User: The target is an Hpt domain-containing protein from Poseidonocella sedimentorum: MGKVSELRRTECAGLEAAPLEILTRVLDPYQAEEVLCNALEELAVRLGHLERICAARDEAGIRMAASGVSKVAGRLGMIRLVQVAGDLQQSLSNDDQVARAAIEARLMRLGEASLMAFWERQEYGC

The starting nanobody, numbered sequentially along its chain, is: EVQLVESGGGLVQAGGSLRLSCVASGIFSFGLSMAWYRQPPGNERDWVATIRMRRTKYADSVKGRFTVSRDNAKNTLYLQMNSLEPEDTATYYCWDVVFKIWGQGTLVTVSS

This is the structural model for those sequences.
Amino acid sequence: MGKVSELRRTECAGLEAAPLEILTRVLDPYQAEEVLCNALEELAVRLGHLERICAARDEAGIRMAASGVSKVAGRLGMIRLVQVAGDLQQSLSNDDQVARAAIEARLMRLGEASLMAFWERQEYGC
Amino acid sequence: EVQLVESGGGLVQAGGSLRLSCVASGIFSFGLSMAWYRQPPGNERDWVATIRMRRTKYADSVKGRFTVSRDNAKNTLYLQMNSLEPEDTATYYCWDVVFKIWGQGTLVTVSS
Repeated sequence: MGKVSELRRTECAGLEAAPLEILTRVLDPYQAEEVLCNALEELAVRLGHLERICAARDEAGIRMAASGVSKVAGRLGMIRLVQVAGDLQQSLSNDDQVARAAIEARLMRLGEASLMAFWERQEYGC
Repeated sequence: EVQLVESGGGLVQAGGSLRLSCVASGIFSFGLSMAWYRQPPGNERDWVATIRMRRTKYADSVKGRFTVSRDNAKNTLYLQMNSLEPEDTATYYCWDVVFKIWGQGTLVTVSS
């Protein structure tokens, strides 16, 4: 049960309610599902875009896309993903390409695991 | 990049059943919003069904006969087709709504 299982346990622990989770408590089930699904889909699109930009070494694009990932992840309560997206943004100022590549790889792995864990929580509950 | 591969098509007699599968692979392949389309010979692709999280929608022509479902552990979308009619003959495609990716399709032929 590698990284996905570990993320599942952390996400299900519910240490603090995410902003979108709080909002969905006052919505009917259909509206709540739409809000959460829209945010998850937006995050997936932004992560896929970021992956392509990182492969193209587009530094200005990386900064903007990482910021977008951080904002959506924050609304979803994905604290670790927010931190790694911030690390990527900082790496652009440090001119350390080895560190940047490592952070990029970590961000993609964590992004996928976070989306899967969140999706499974919504499908099966906590 | 997400890739989709359909399977389960074949020849079946009218009144029969088939179950189609669409296996997703690649980074971010968990299929948040997916759909089935079909393309009858010589015609354009027609929408069949959509699934988004737990909600499903069906074209009027297939309601009550077709059921879409998925197994997130296997990254697989299913289309259960019952009470098949010759008019259901088509190449069936799965579609990732978010990334706008088509599968290659699987042919279903329903004979009289």

Advisor: All structures and binding effects here are computed rather than measured, so they may be mistaken.

User: What does Phe28 to Leu do in the binder's CDR1?

Advisor: Phe28 rests against the target's Leu47, Gly48, Glu112 and Leu115. The substitution is predicted to be neutral, so the starting design remains the current lead. Leucine keeps Leu47, Glu112 and a backbone hydrogen bond to Glu112, which apparently suffices.

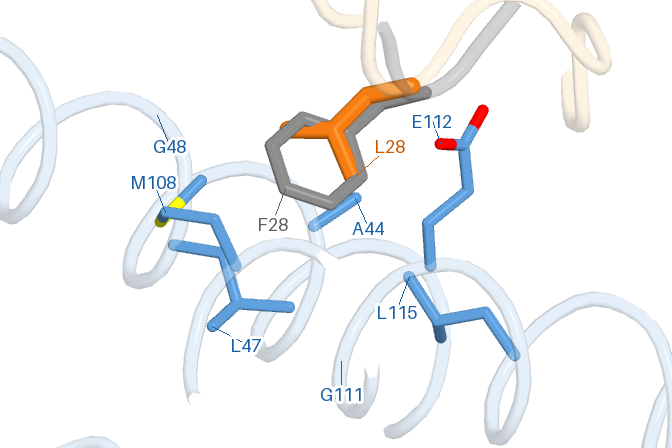
Phe28 to Leu near the target's Leu47 and Glu112, with the old side chain gray, the new one orange and target residues blue. Each close-up shows one of several predicted models, with close polar atoms joined by dashes; the description keeps to bonds found in a majority of the models.

User: What about Arg52 to Ser in CDR2?

Advisor: The binder's Arg52 forms salt bridges with the target's Glu34 and Glu41, hydrogen-bonds to Asn38 and touches Cys37. The predicted effect is strongly negative. No reliable binding geometry emerges, plausibly because serine lacks the charge and reach to bridge two glutamates.

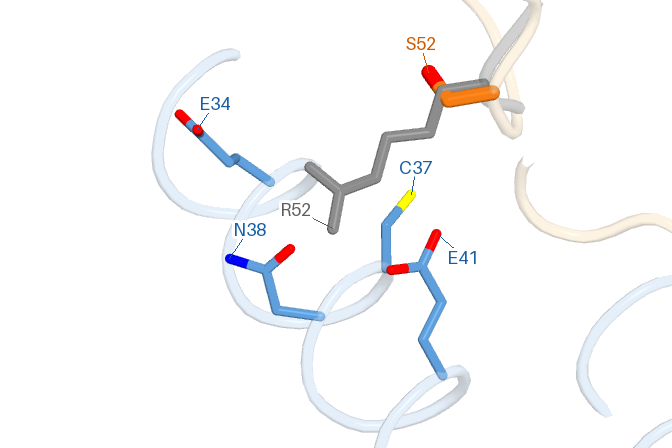
Arg52 to Ser beside the target's Glu34, Asn38 and Glu41.

User: And Arg52 to Ala with Phe99 to Ala?

Advisor: Besides that arginine's network, this changes a CDR3 ring lying against the target's Ala44. The pair is predicted to be severely damaging. The binder's placement is again uncertain; the missing arginine could explain that, leaving Phe99's share unknown.

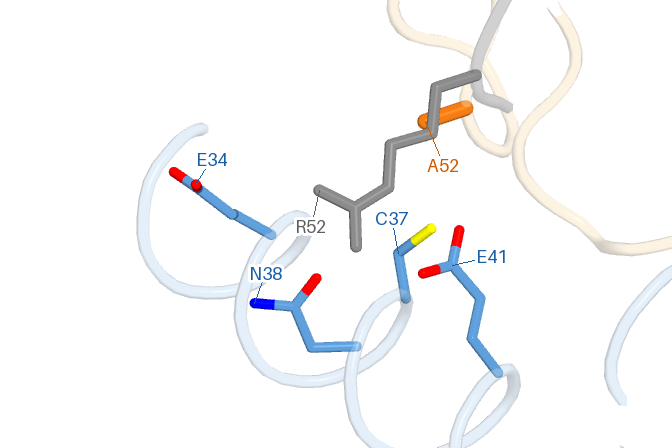
Arg52 to Ala near the target's Glu34 and Glu41.

User: How do Gly31 to Phe and Ser33 to Arg fare in CDR1?

Advisor: Gly31 has no consistent target contact, while Ser33 hydrogen-bonds to the target's Glu41. Together they are computed to be favorable, and this variant becomes the current lead. Arg33 packs against Glu41 and forms a salt bridge, while Phe31 finds no lasting partner. Charge pairing is the likelier cause, though neither substitution is tested alone.

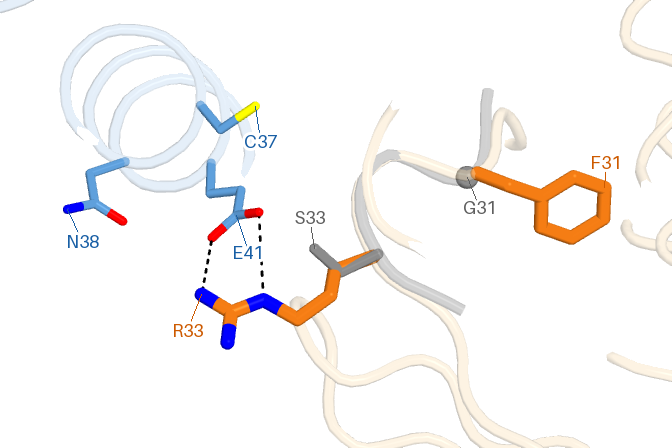
Ser33 to Arg and Gly31 to Phe, with the target's Asn38 and Glu41.

User: What if Ser29 to Asn, Phe30 to Leu and Phe99 to Tyr are added?

Advisor: Ser29 grazes the target's Glu112, Phe30 covers Leu115 and Met116, and Phe99 meets Ala44. The combination is predicted to be deleterious and is dropped. All three keep their partners, but the binder loses Phe28's backbone hydrogen bond and Met53's contact with the target's Glu33. No single culprit is evident.

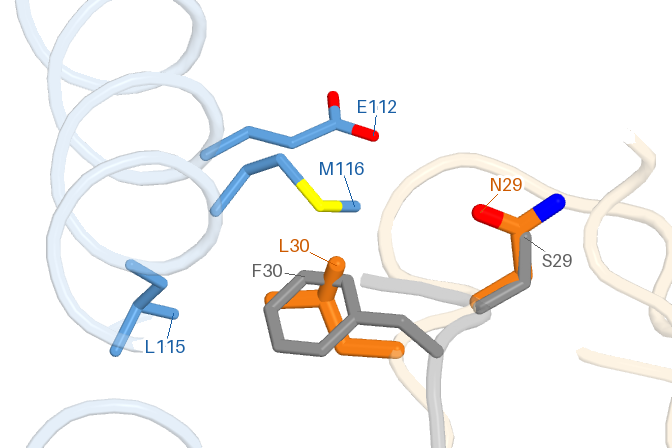
Phe30 to Leu and Ser29 to Asn near the target's Glu112, Leu115 and Met116.

User: What about Arg52 to Tyr with Arg55 to Asn?

Advisor: These CDR2 arginines share the target's Glu34, and Arg55 also pairs with Glu33 and leans on Tyr30. The pair is computed to be highly unfavorable. No dependable arrangement is found, probably because two positive charges vanish from an acidic patch.

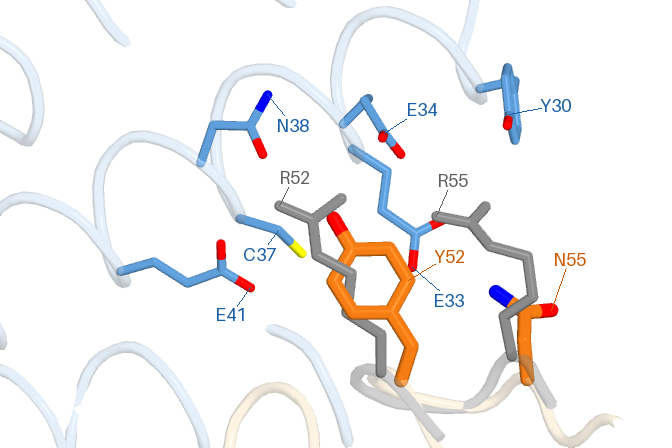
Arg52 to Tyr and Arg55 to Asn facing the target's Glu33, Glu34 and Glu41.

User: And Arg55 to Gly alone?

Advisor: Arg55's partners are the target's Tyr30, Glu33 and Glu34. Here the predicted effect is negative. Glycine only brushes Glu33, and a backbone hydrogen bond from the binder's Arg54 to Glu33 seemingly cannot replace two salt bridges.

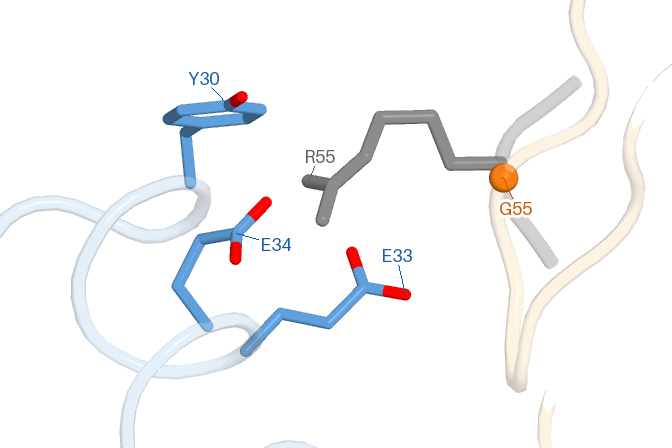
Arg55 to Gly beside the target's Tyr30, Glu33 and Glu34.

User: What happens with Leu32 to Gln, Arg54 to Thr and Phe99 to Val?

Advisor: Leu32 touches the target's Glu41 and Trp119, Arg54 hydrogen-bonds to the backbone of Gln122 and Glu123, and Phe99 meets Ala44. This variant is predicted to be very damaging. Gln32 shifts to Val45, Thr54 loses those hydrogen bonds, and Val99 has no regular partner. Contacts weaken in all three loops, so blame cannot be apportioned.

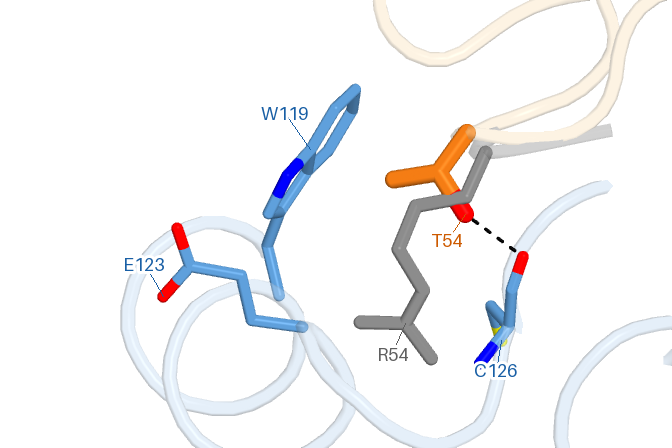
Arg54 to Thr near the target's Trp119 and Glu123, with the old binder overlaid on the new pose.

User: How about Arg54 to Gln with Val98 to Tyr?

Advisor: Arg54 holds the target's Gln122 and Glu123, while Val98 in CDR3 sits against Glu41. A large negative effect is predicted. Gln54 hydrogen-bonds to Trp119's backbone instead, Tyr98 moves to Val45, and the binder's Arg33 stops packing against Glu41. Either substitution could be responsible.

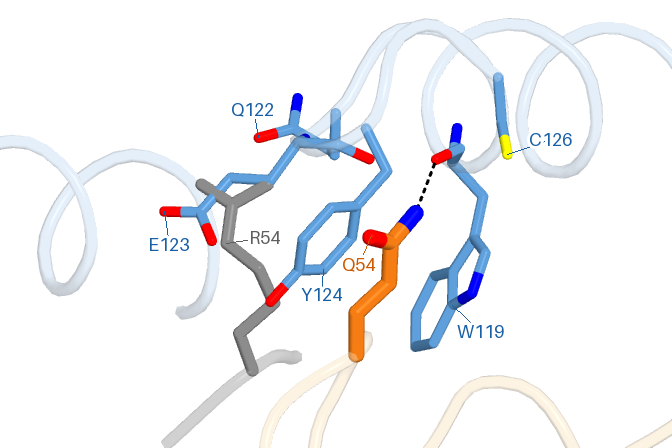
Arg54 to Gln among the target's Trp119, Gln122 and Glu123.

User: What does Arg52 to Ser do now that Arg33 is present?

Advisor: Arg52 still bridges the target's Glu34 and Glu41. The substitution is predicted to be strongly deleterious. Serine hydrogen-bonds to the target's Glu33, and the binder's Arg33 picks up Asn38, but these apparently cannot replace the salt bridges.

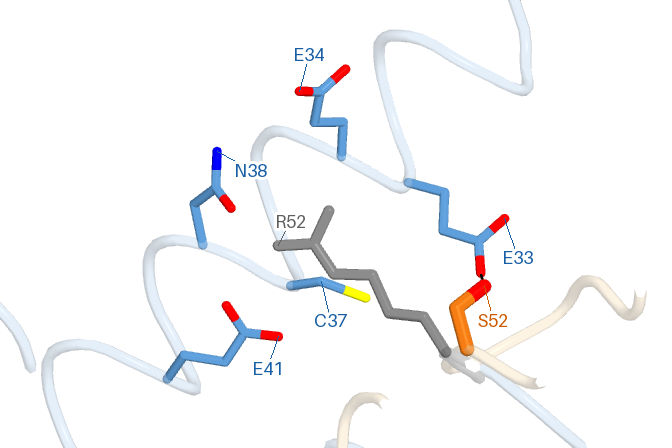
Arg52 to Ser with the target's Glu33, Glu34 and Glu41.

User: And Phe28 to Leu on the current lead?

Advisor: The ring still spans the target's Leu47, Gly48, Glu112 and Leu115. Leucine is predicted to be tolerated, without an advantage, so Phe28 stays. Contacts with Leu47 and Glu112 survive, suggesting that aromaticity is optional here.

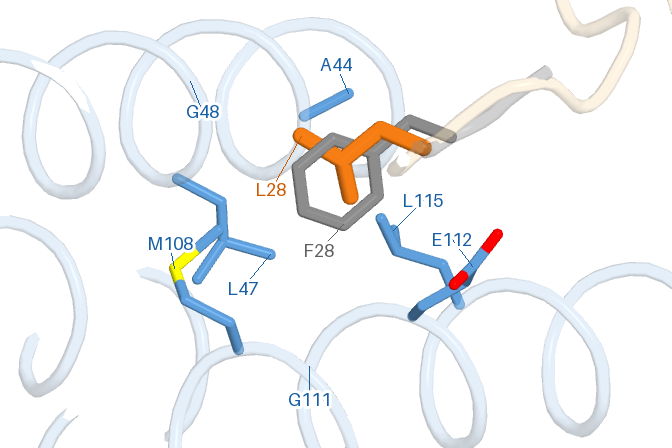
Phe28 to Leu near the target's Leu47, Glu112 and Leu115.

User: What about Arg55 to Trp?

Advisor: Arg55 combines packing against the target's Tyr30 with salt bridges to Glu33 and Glu34. The change is computed to be unfavorable. Tryptophan retains Tyr30 and hydrogen-bonds to Glu33, so the missing charge probably matters more than bulk.

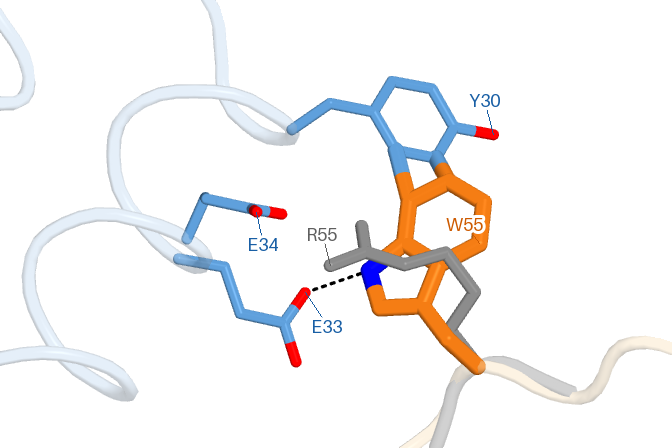
Arg55 to Trp beside the target's Tyr30 and Glu33.

User: And Arg52 to Asn?

Advisor: This replaces the link to the target's Glu34, Cys37, Asn38 and Glu41. Its predicted effect is sharply negative. Asparagine only skims Glu33 and Glu34; like serine, it seems too short and lacks the charge.

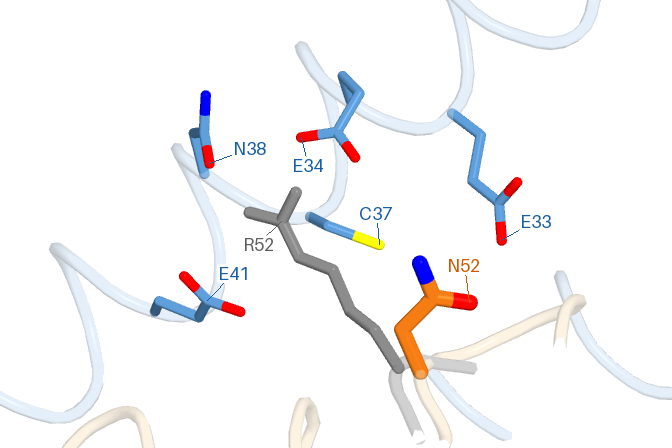
Arg52 to Asn near the target's Glu33, Glu34 and Glu41.

User: What does Val98 to Tyr do by itself?

Advisor: Val98 lies against the target's Glu41. Tyrosine is predicted to be highly damaging even alone. It again moves to Val45, while the binder loses Arg33's packing against Glu41 and Phe28's backbone hydrogen bond. The ring may be too bulky here, and could account for the earlier result with Gln54.

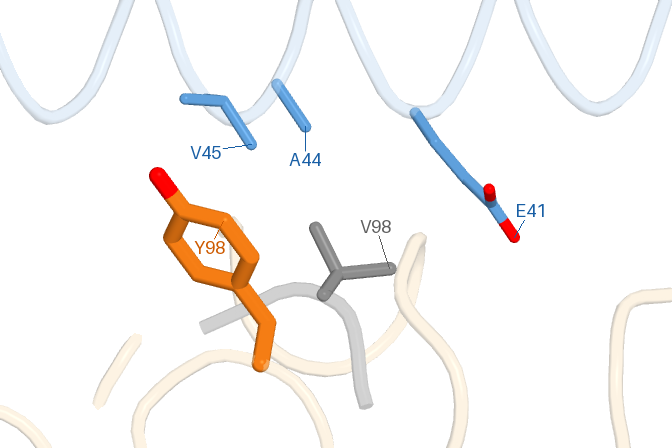
Val98 to Tyr with the target's Glu41, Ala44 and Val45.

User: How does Arg55 to Val fare?

Advisor: The contacts at stake are the target's Tyr30, Glu33 and Glu34. Valine is predicted to be deleterious. It scarcely reaches Glu33 and, like glycine and tryptophan, cannot form salt bridges, the likely shared cause.

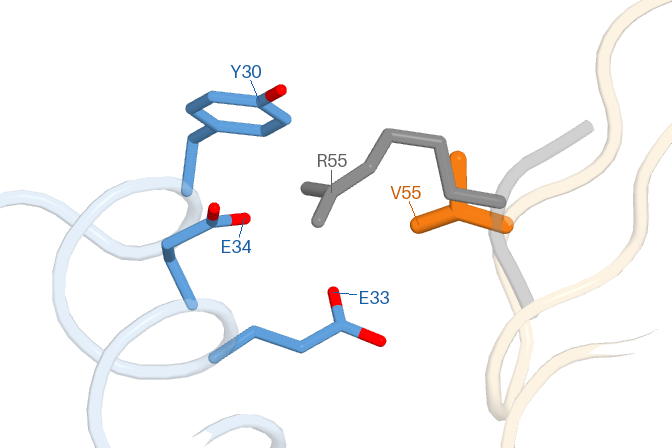
Arg55 to Val near the target's Glu33 and Glu34.

User: What about Met53 to Trp, Val98 to Ile and Phe99 to Arg?

Advisor: Met53 in CDR2 touches the target's Glu33, Cys37, Trp119 and Gln122; Val98 meets Glu41, and Phe99 meets Ala44. The trio is predicted to be advantageous and becomes the current lead. The binder repositions, with Trp53 against Met116 and Trp119, Ile98 still on Glu41, and Arg99 on Val45. Its Phe31 now covers Glu112, Leu115 and Met116, largely displacing Phe30. Better hydrophobic packing may explain the gain, but no substitution can be credited individually.

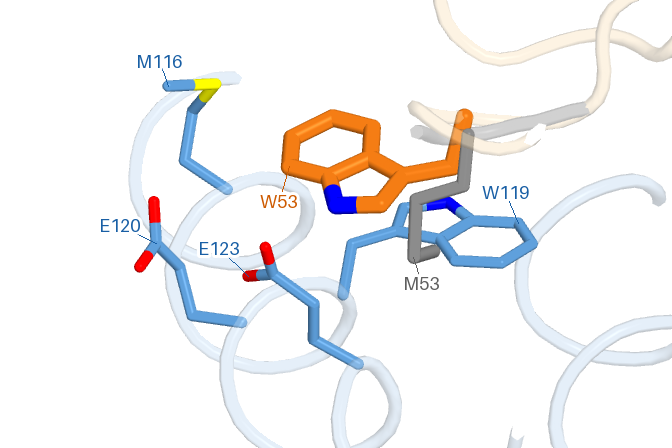
Met53 to Trp by the target's Met116 and Trp119, with the old binder overlaid on the new pose.

User: And Phe30 to Lys?

Advisor: Phe30 now makes only glancing contact with the target's Met116. The predicted effect is positive, making this the current lead. Lysine lies along Glu112 and forms a salt bridge with it. Trading an underused ring for a complementary charge probably outweighs the packing lost at the binder's Ile27 and Leu32.

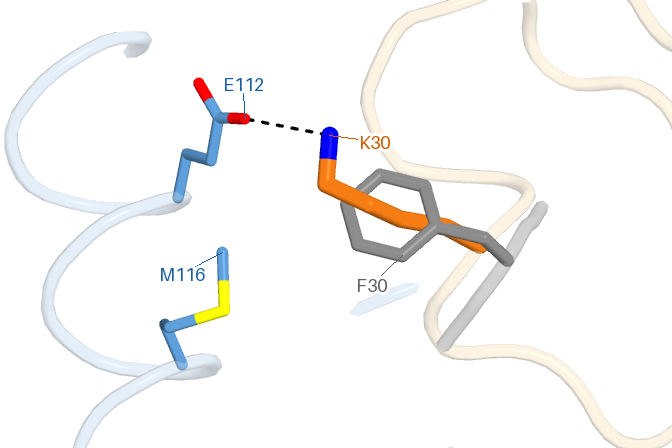
Phe30 to Lys near the target's Glu112 and Met116.

User: What does Arg52 to Ser do in this setting?

Advisor: Arg52 retains the target's Glu34, Asn38 and Glu41, and now also touches Trp119. Serine is computed to be very unfavorable. It hardly reaches Cys37 and Glu41, and the binder's Arg54 loses a salt bridge to Glu120, suggesting that Arg52 helps position the loop.

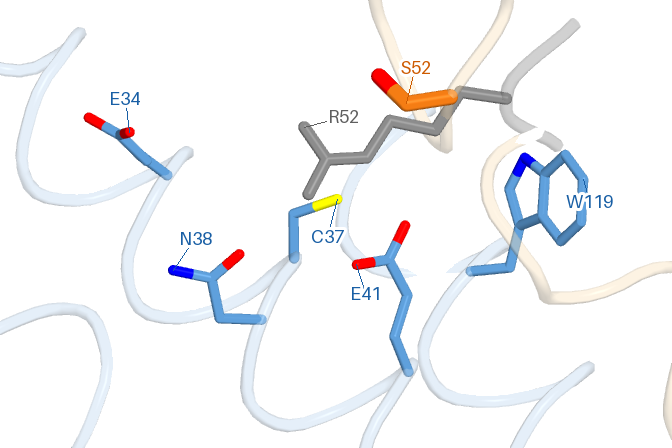
Arg52 to Ser among the target's Glu34, Glu41 and Trp119.

User: Which design is best overall?

Advisor: It carries Phe30 to Lys, Gly31 to Phe, Ser33 to Arg, Met53 to Trp, Val98 to Ile and Phe99 to Arg. Its modelled interface is confident, and it is predicted to be far more favorable than the start.

Its sequence is: EVQLVESGGGLVQAGGSLRLSCVASGIFSKFLRMAWYRQPPGNERDWVATIRWRRTKYADSVKGRFTVSRDNAKNTLYLQMNSLEPEDTATYYCWDVIRKIWGQGTLVTVSS

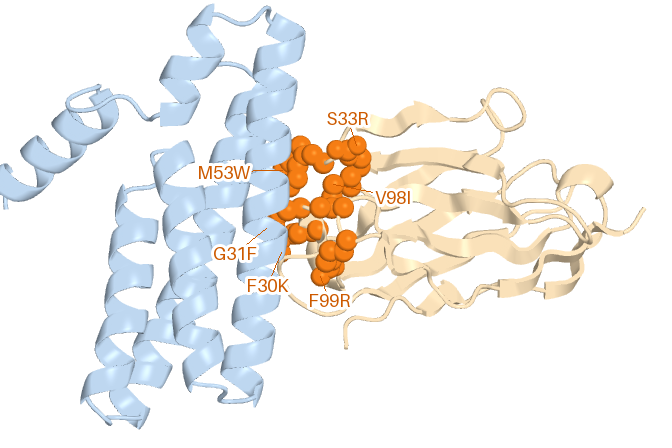
The final complex, with the target pale blue, the binder pale orange and side chains that differ from the start as orange spheres.

User: What does this target want from a binder?

Advisor: The predictions favor long, positive side chains facing the glutamates on its helices. The binder's Arg52, bridging Glu34 and Glu41, is the clearest requirement. Arg55 pairs with Glu33, Lys30 with Glu112, Arg33 with Glu41, and Arg54 with Glu120 and Glu123, though the last two arginines are never tested alone.

They also favor hydrophobic cover: Phe28 against the target's Leu47, where leucine also serves on earlier leads, and Phe31 and Trp53 over Met116 and Trp119. Binder position 98 suits a branched aliphatic residue, valine or isoleucine, beside Glu41.

The predictions argue against uncharged replacements at binder positions 52 and 55, and against tyrosine at 98. Positive charge also needs a suitable neighbor: the binder's Arg99 sits near the target's own Arg52, where it may be repelled.